The binder, a nanobody, covers a mostly helical surface of holo-[acyl-carrier-protein] synthase from Clostridia, where a hydrophobic patch is bordered by charged side chains, strands and loops. All structures and binding effects described here come from computation, and none has been measured.

Target sequence: MIIGVGVDTVEISRIEQSIQIEHFIHSVFTEGEIKNEHGNRAEYYATRFACKEAVFKALNRKLDFRTIETLNHEDGSPYVVNRYDVKNILISITTEAGLATAFCVIEN

Starting nanobody: QVQLVETGGGLVQPGGSLRLSCTASGFTIKFPFLTWYRQAPGKQRELVAVINSDDGSANYTDSVRGRFTISRDNTKNMVYLQMNSLKPEDTAVYYCNVLSGLSWGQGTQVTVSS

Predicted complex (target, then binder):
């Protein structure tokens, strides 16, 4: 049963500026997400920021935004580390026209 | 959509101070990252400061560190930028936004001139 949905869009250029500020990456992203960095740096962190916001909206509970962690399966597909007493957390991400968009569905 | 209104700009002499305010339009802002940007004539809009509302930590660009302070009052849906020791190169239109916000307000003009 779907119990939550979330969507978020962020400008990649905004994240590009933010990640240049000392300490910003470590103040937002998990150590696992930082180790998982691949591809274009600004796009990578923009997609992960959008994922965090989409998951945050879908869970709709008080939690530390920084603890929301998204990584990749070996086939390259993204997933959320499920630390939230729910059956499934499903995500999809895309980039287009300088934007990163993430969509999240919570099943229980 | 979130609508933010910037106020507090003005004309000030070098070395002076201003406090900018940013008010959210009728909604409680729930996103943890709030920002100030500025745009000088003929230049791109640039990030100035960012605050994480969850733990109050703030980060600044090198050009303003030690002179500017970003803060937030969550009970009033307000974000502030205290600007001290102002320099002519701080002259710009200042904007606030949530980090993921796609829409910009009109901004508030800050002019530092003798």
């Amino acid at each position: 049963m779907i119990i939550g949905v979330g969507v978020d869009t962020v400008e990649i250029s905004r994240i590009e500026q933010s990640i240049q500020i000392e300490h910003f990456i470590h103040s937002v992203f998990t150590e696992g997400e930082i180790k998982n960095e691949h591809g274009n740096r600004a796009e990578y962190y923009a997609t992960r920021f959008a994922c965090k916001e989409a998951v945050f909206k879908a869970l709709n509970r008080k939690l530390d935004f920084r603890t929301i962690e998204t990584l990749n399966h070996e086939d390259g597909s993204p997933y959320v580390v499920n630390r939230y007493d729910v059956k499934n957390i499903l995500i999809s991400i895309t980039t287009e026209a300088g934007l990163a968009t993430a969509f999240c569905v919570i099943e229980n | 959509q979130v609508q933010l209104v910037e106020t507090g700009g003005g004309l000030v002499q070098p070395g002076g101070s201003l406090r900018l305010s940013c008010t959210a339009s009728g909604f409680t802002i729930k996103f943890p990252f709030l920002t100030w940007y500025r745009q000088a004539p003929g230049k791109q809009r640039e990030l100035v400061a960012v605050i994480n509302s969850d733990d109050g930590s703030a980060n600044y660009t090198d050009s303003v560190r030690g002179r500017f302070t970003i803060s937030r009052d969550n009970t009033k849906n307000m974000v502030y930028l205290q600007m001290n020791s102002l320099k002519p190169e701080d002259t710009a239109v200042y904007y606030c936004n949530v980090l993921s916000g796609l829409s910009w307000g009109q901004g508030t003009q800050v002019t530092v001139s003798s």

Numbering runs sequentially along each chain and follows no antibody scheme. Each trial makes substitutions in the parent sequence, meaning the best nanobody so far, and is compared with it.

## Trial 1: V50I, L102R

V50 in CDR2 rests against target F24, and L102 in CDR3 against target T9 and E11. With V50I and L102R, computed binding goes up, and both enter the parent sequence. I50 reaches target S18 and I21 as well as F24, while R102 keeps only T9. The larger isoleucine may fill the hydrophobic patch better, though neither substitution is tested alone.

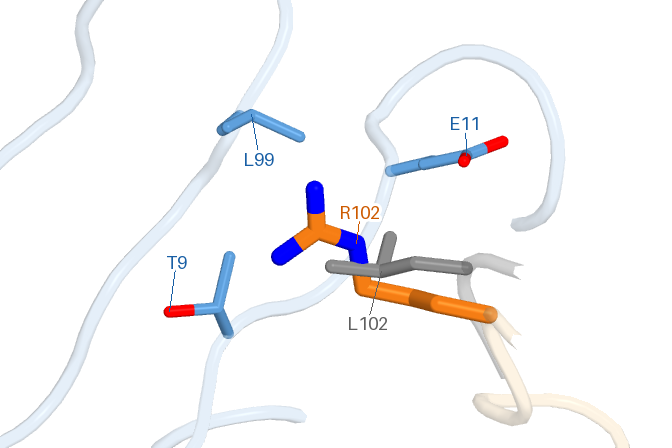
L102R beside target T9, E11 and L99, with the old side chain gray, the new one orange and target residues blue. Only one of the repeated predictions is pictured each time, with dashes for its possible hydrogen bonds; only those that persist from model to model count as bonds in the text.

## Trial 2: P32I, F33S, R102P

In CDR1, P32 contacts target F65, and F33 contacts target F24, V28 and F49. Binder R102 lies against target T9. The three substitutions bring a large predicted loss and are dropped. The nanobody can no longer be placed reliably. Removing an aromatic ring from the patch could be responsible, as could reshaping two loops by removing one proline and adding another.

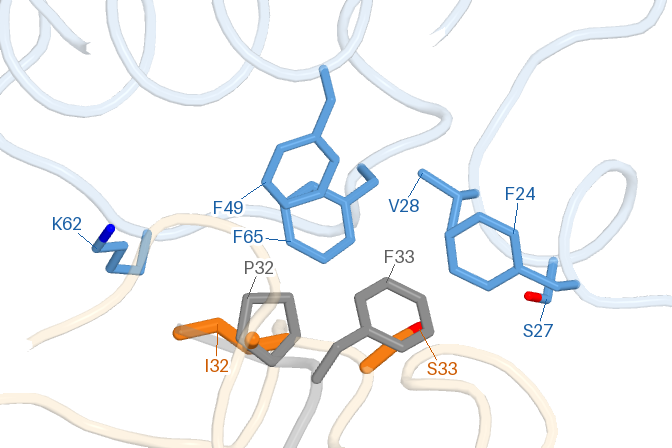
F33S and P32I with target F24, V28, F49 and F65.

## Trial 3: N52D, G101Y

N52 in CDR2 grazes target S27 and R66, while G101 in CDR3 makes a backbone hydrogen bond to target R14. Predicted affinity decreases sharply, so the parent sequence stands. There is no dependable bound structure to inspect. Tyrosine may not fit where glycine sits, but the added charge could also contribute.

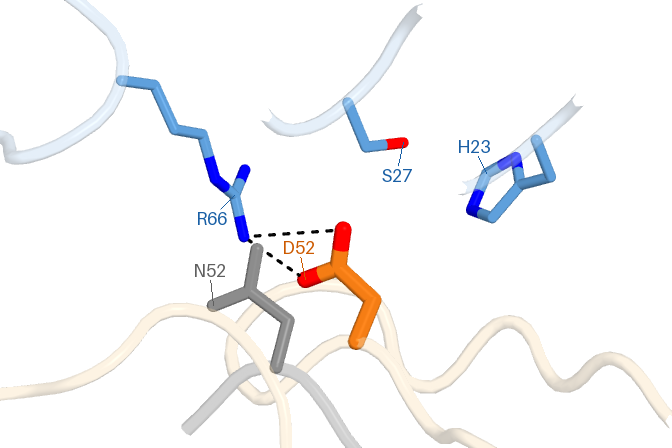
N52D near target H23, S27 and R66.

## Trial 4: N59I, L99F

N59 in CDR2 touches target I21. The binder's L99, in CDR3, sits among target I15, F24 and F49 and makes a backbone hydrogen bond to R14. The pair is predicted to improve binding and is carried forward. I59 adds target F24, F99 adds target S18, and binder R102 forms a salt bridge with target E11. Fuller hydrophobic coverage around F24 is a plausible reason.

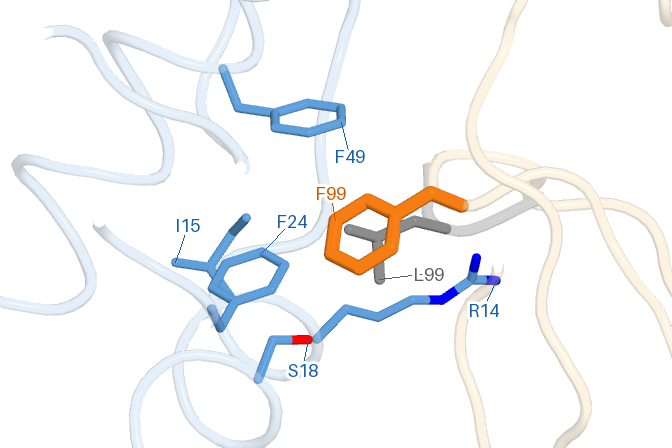
L99F among target R14, I15, S18, F24 and F49.

## Trial 5: F33I, R102Y

F33 now lies against target V28 and F65, while R102 pairs with target E11 and leans on the target's L99. Computed binding goes down steeply, and neither substitution is kept. I33 contacts target F49 instead, and Y102 trades the salt bridge for a backbone hydrogen bond to target R14. Lost aromatic packing, lost charge pairing or both may be the cost.

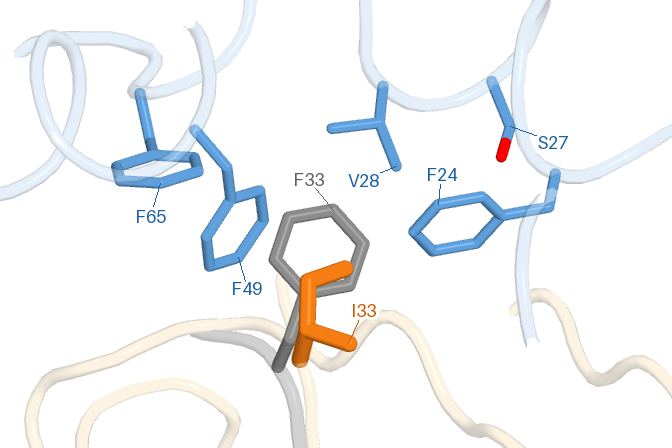
F33I with target F24, V28, F49 and F65.

## Trial 6: I59N

I59 covers target I21 and F24, and I59N restores the starting residue. The result is a large predicted loss, so isoleucine stays. N59 holds only I21, and binder R102 loses its contacts with target E11 and L99. This single reversal shows that I59 matters in this sequence, probably because a polar amide is a poor partner for the F24 ring.

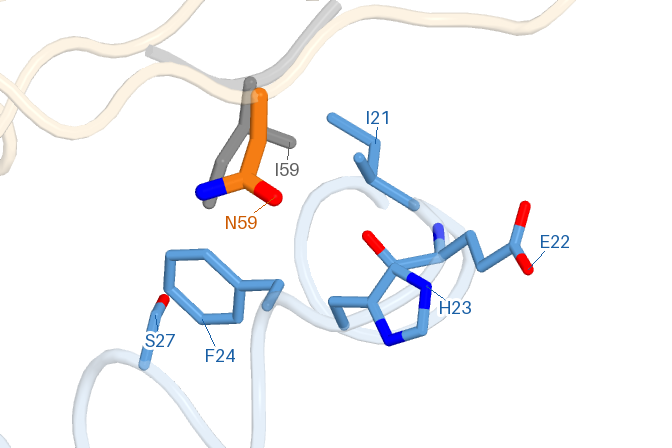
I59N beside target I21, H23 and F24.

## Trial 7: P32L, I59Q, F99W

P32 touches target F65, I59 touches target I21 and F24, and F99 nestles among target I15, S18, F24 and F49. Together the substitutions are predicted to impair binding severely, and they are discarded. No trustworthy placement emerges. Altered loop shape, polarity at 59 and bulk at 99 are all possible causes.

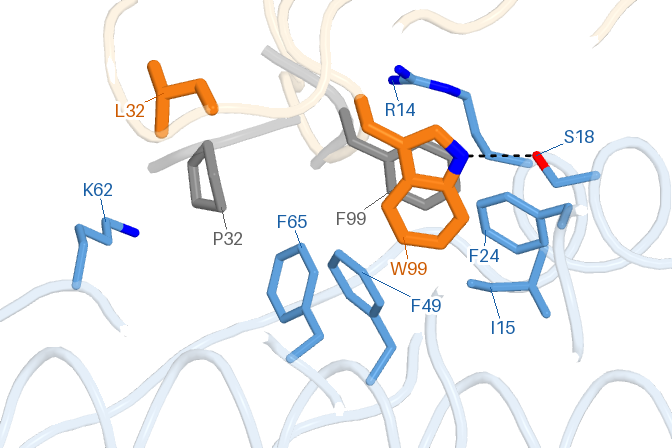
F99W and P32L with target I15, F24, F49 and F65.

## Trial 8: F99N

Besides its hydrophobic contacts, F99 makes a backbone hydrogen bond to target R14. With asparagine here, predicted affinity decreases greatly, and the parent sequence is unchanged. N99 retains only target F49, giving up I15, S18, F24 and the R14 bond, and binder R102 loses its salt bridge. A small polar side chain seems unable to anchor CDR3 in this nonpolar site.

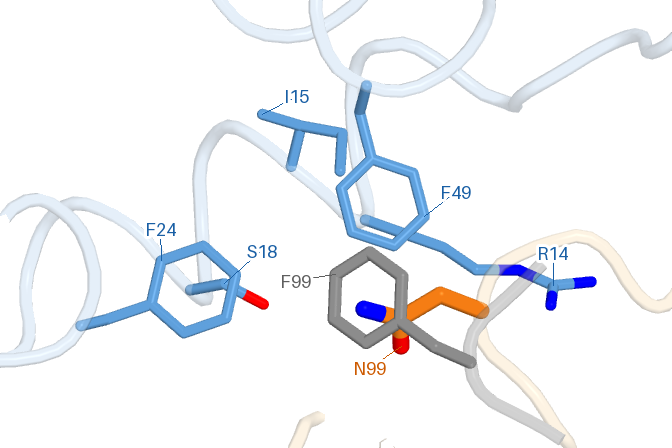
F99N among target R14, I15, S18, F24 and F49.

## Trial 9: F31W, N97Q, R102I

F31 in CDR1 contacts target E53 and F65, N97 in CDR3 brushes target R14, and R102 pairs with target E11. A large predicted loss follows, and the set is rejected. W31 shifts to target K57, Q97 remains marginal, and I102 finds no lasting partner. Binder S100 also loses its hydrogen bond to E53. Giving up polar interactions with both glutamates may explain the decline.

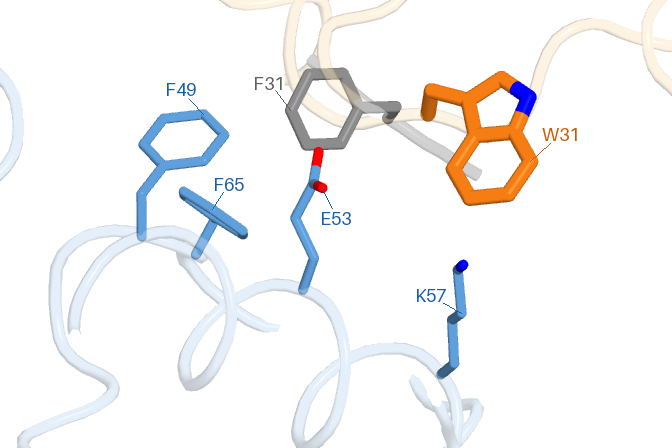
F31W near target F49, E53, K57 and F65.

## Trial 10: P32L

P32, which rests on target F65, is replaced on its own. Computed binding goes far down, and proline is retained. The variant has no reliable bound arrangement. Since leucine is also hydrophobic, the likely difference is proline's compact ring and its restraint on the CDR1 backbone. This substitution could have been enough to cause the loss in trial 7.

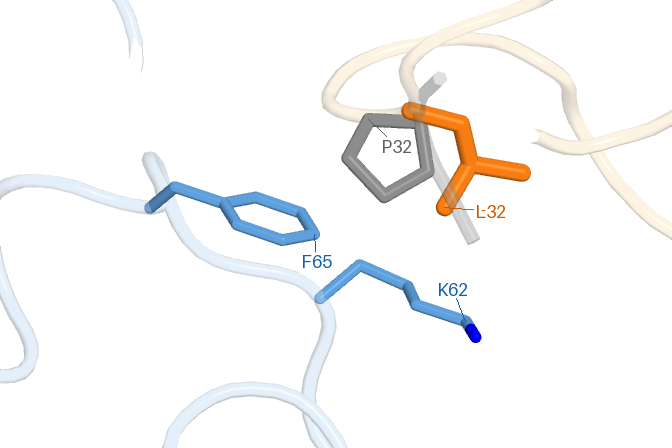
P32L beside target K62 and F65.

## Trial 11: F31L, S57T, F99I

F31 lies on target E53 and F65, S57 in CDR2 has no consistent partner, and F99 contacts target I15, S18, F24 and F49. Predicted affinity increases, and all three substitutions join the parent sequence. L31 touches target E53 and F56, T57 skims target H23 and S27, and I99 keeps F24, F49 and the backbone bond to target R14. Binder I59 gains target H23, and binder S100 gains target V10. Smaller side chains may let the loops settle better, but the credit cannot be divided.

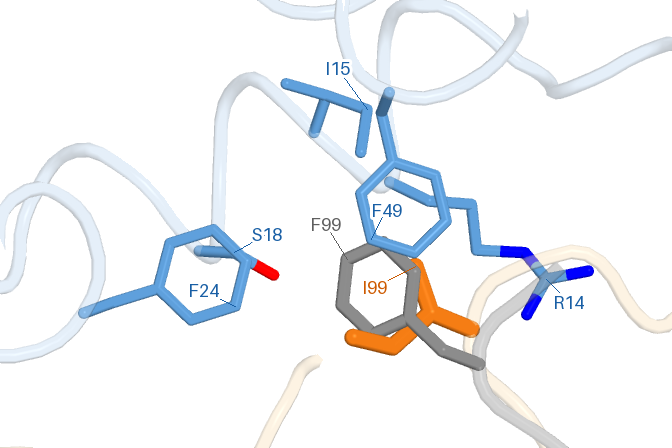
F99I among target R14, I15, S18, F24 and F49.

## Trial 12: I99M

I99 sits against target F24 and F49. With methionine, computed binding is essentially unchanged, so I99 stays. M99 preserves those contacts and the backbone bond to target R14, and adds target I15. The site appears to accept a flexible hydrophobic chain, although the extra contact brings no net benefit.

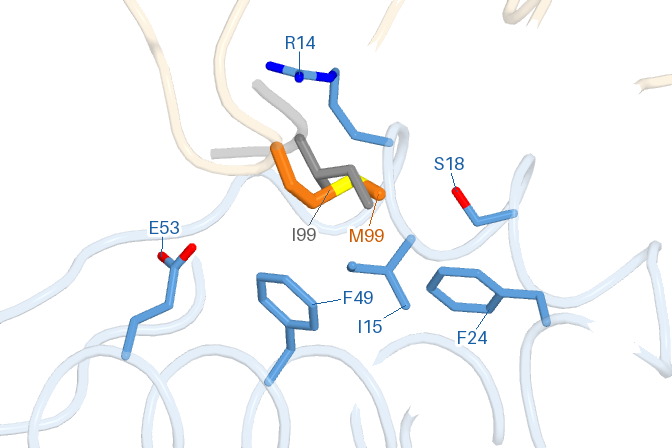
I99M with target R14, I15, F24 and F49.

## Trial 13: I99L

I99L moves the branch point of the side chain facing target F24 and F49. It is predicted to impair binding and is not adopted. The leucine has the same partners, so local contacts do not explain the result. Elsewhere, binder L31, R45 and I59 lose contacts with target E53, Q17 and H23 respectively, which may reflect a shift in how the nanobody sits.

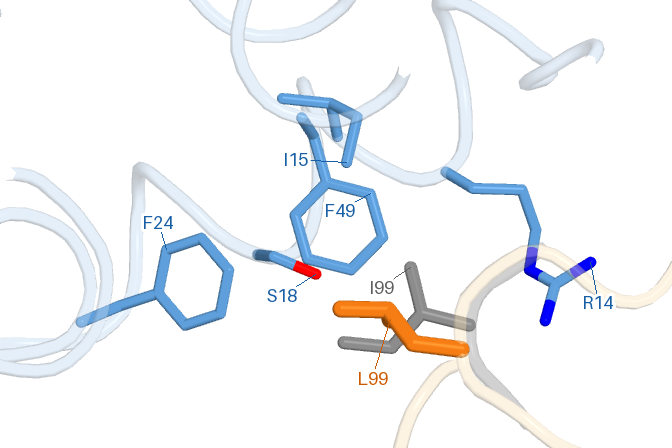
I99L with target R14, I15, F24 and F49.

## Trial 14: L31G, I59N

L31 contacts target E53 and F56, and I59 spans target I21, H23 and F24. Predicted affinity decreases substantially, leaving the parent sequence in place. G31 makes no persistent contact, and N59 again keeps only I21. Both substitutions remove nonpolar surface, a likely cause, but I59N was costly alone, so the share due to L31G is unknown.

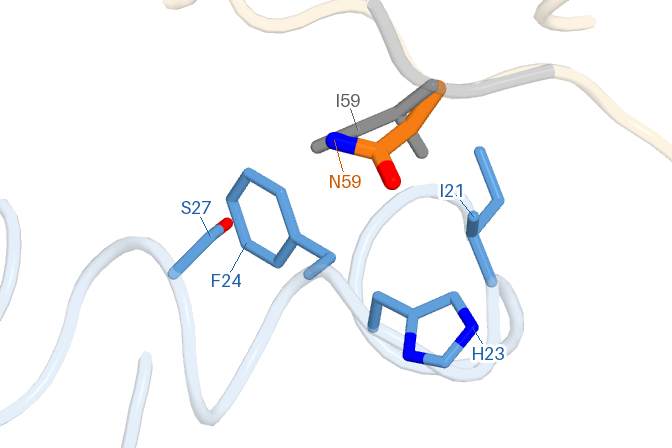
I59N beside target I21, H23, F24 and S27.

## Trial 15: G101D

G101 meets target R14 through a backbone hydrogen bond. Placing aspartate beside this arginine gives a large predicted loss, and glycine remains. D101 keeps the backbone bond but forms no salt bridge, while framework Y37 of the binder loses its hydrogen bond to R14. A side chain here may disturb the loop or the arginine's position, which would also fit the G101Y variant.

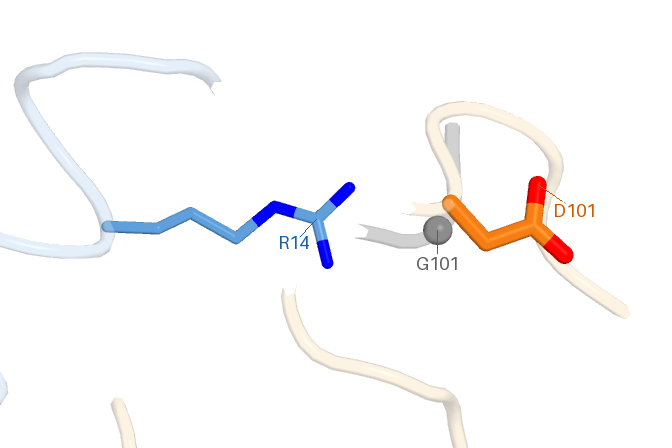
G101D next to target R14.

## Trial 16: I29W, K30L, I50Y

In CDR1, I29 has no stable target contact and K30 only grazes target F56. Binder I50 rests on target F24. Computed binding goes down heavily, and none of the substitutions is retained. The binding geometry becomes uncertain. Tyrosine might crowd a space that accepts valine and isoleucine, but the CDR1 changes cannot be excluded.

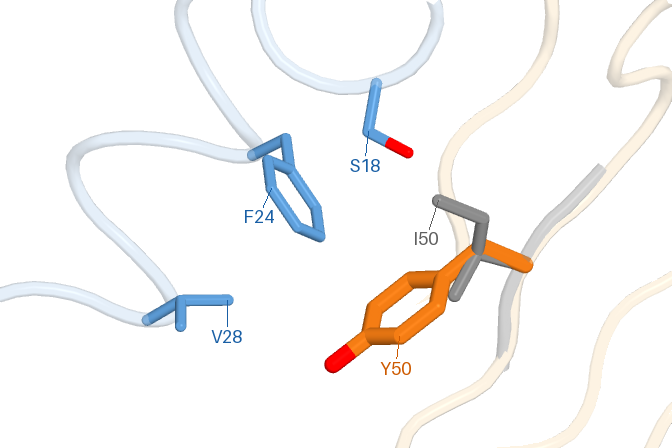
I50Y, overlaid on the parent's bound position, with target S18, F24 and V28.

## Trial 17: T57L

T57 lightly touches target H23 and S27. Predicted affinity holds about level with leucine, and the parent sequence keeps threonine. L57 only brushes S27, and a salt bridge appears between binder D55 and target R66. Position 57 is probably too peripheral for leucine to bury much surface.

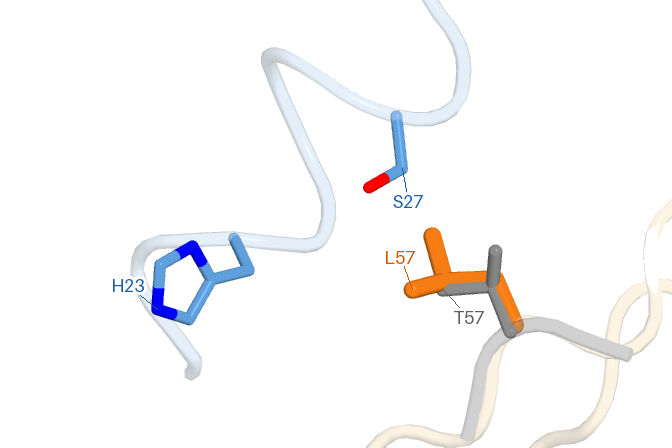
T57L near target H23 and S27.

## Trial 18: D54F

D54 in CDR2 has no regular partner, though in the starting complex it lies near the like charge of target D64. D54F yields a predicted gain and is kept. F54 lies across target loop residues K62, L63 and D64, and binder D55 pairs with target R66. That salt bridge also appears in trials 12 and 17 without benefit, so the new packing, perhaps with relief of charge repulsion, is the likelier reason.

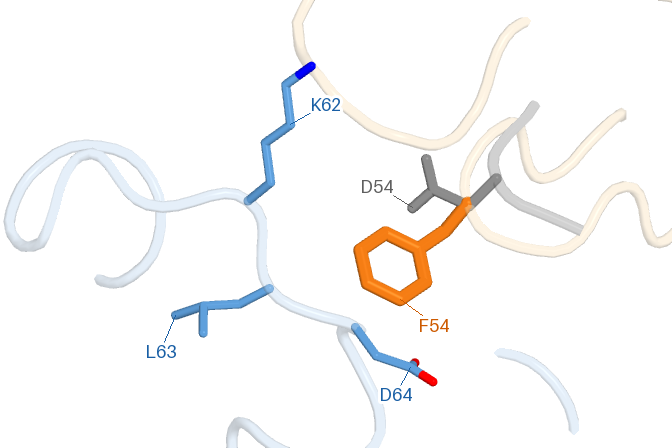
D54F beside target K62, L63 and D64.

## Trial 19: I59N, S100T

I59 covers target I21, H23 and F24, while S100 in CDR3 touches target V10 and hydrogen bonds to E53. The pair is predicted to impair binding strongly and is set aside. N59 retains only I21. T100 contacts target D8, V10, F49 and E53 but lacks the hydrogen bond. I59N could account for the loss, so the effect of threonine remains unresolved.

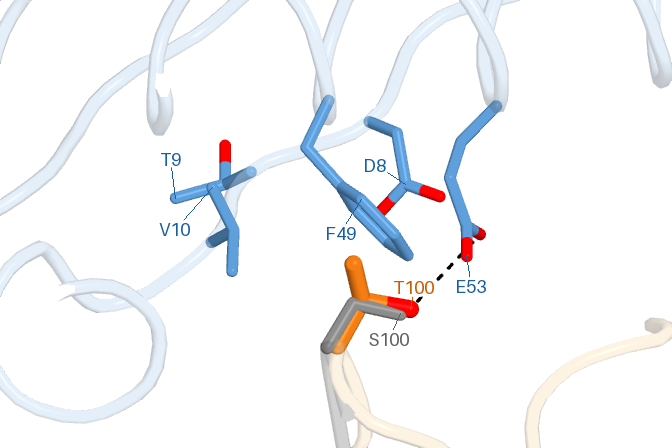
S100T among target D8, T9, V10, F49 and E53.

## The resulting design

The best design overall carries F31L, V50I, D54F, S57T, N59I, L99I and L102R. Its computed binding is far better than that of the starting nanobody, and its interface is predicted with confidence.

Final sequence: QVQLVETGGGLVQPGGSLRLSCTASGFTIKLPFLTWYRQAPGKQRELVAIINSFDGTAIYTDSVRGRFTISRDNTKNMVYLQMNSLKPEDTAVYYCNVISGRSWGQGTQVTVSS

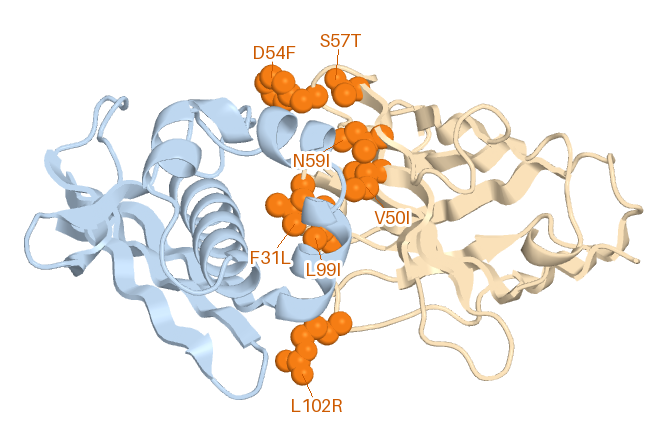
The final complex, with the target pale blue, the binder pale orange and side chains that differ from the start as orange spheres.

## What this target wants

The predictions favor hydrophobic coverage of target I21, F24, V28, F49 and F65, supplied by binder P32, F33, I50, I59 and I99. Single substitutions support proline at 32 and isoleucine over asparagine at 59. At 99, isoleucine and methionine perform alike, leucine does less well, and asparagine falls far below phenylalanine.

Around this core, the predictions favor phenylalanine at binder position 54 against the target loop from K62 to D64. The best design also places L31 on target E53 and F56, and pairs binder D55, S100 and R102 with target R66, E53 and E11 respectively, though these residues are not tested singly. Target R14 is held by backbone hydrogen bonds from binder V98, I99 and G101 and flanked by framework Y37 and W104, while binder R45 and L47 make backbone bonds to target Q17.

The modelled results argue against polar side chains at binder positions 59 and 99 and against replacing P32 or G101. Less directly, they disfavor removing F33 or R102 or placing a bulky ring at 50. An added contact or a nearby opposite charge does not by itself secure a predicted gain.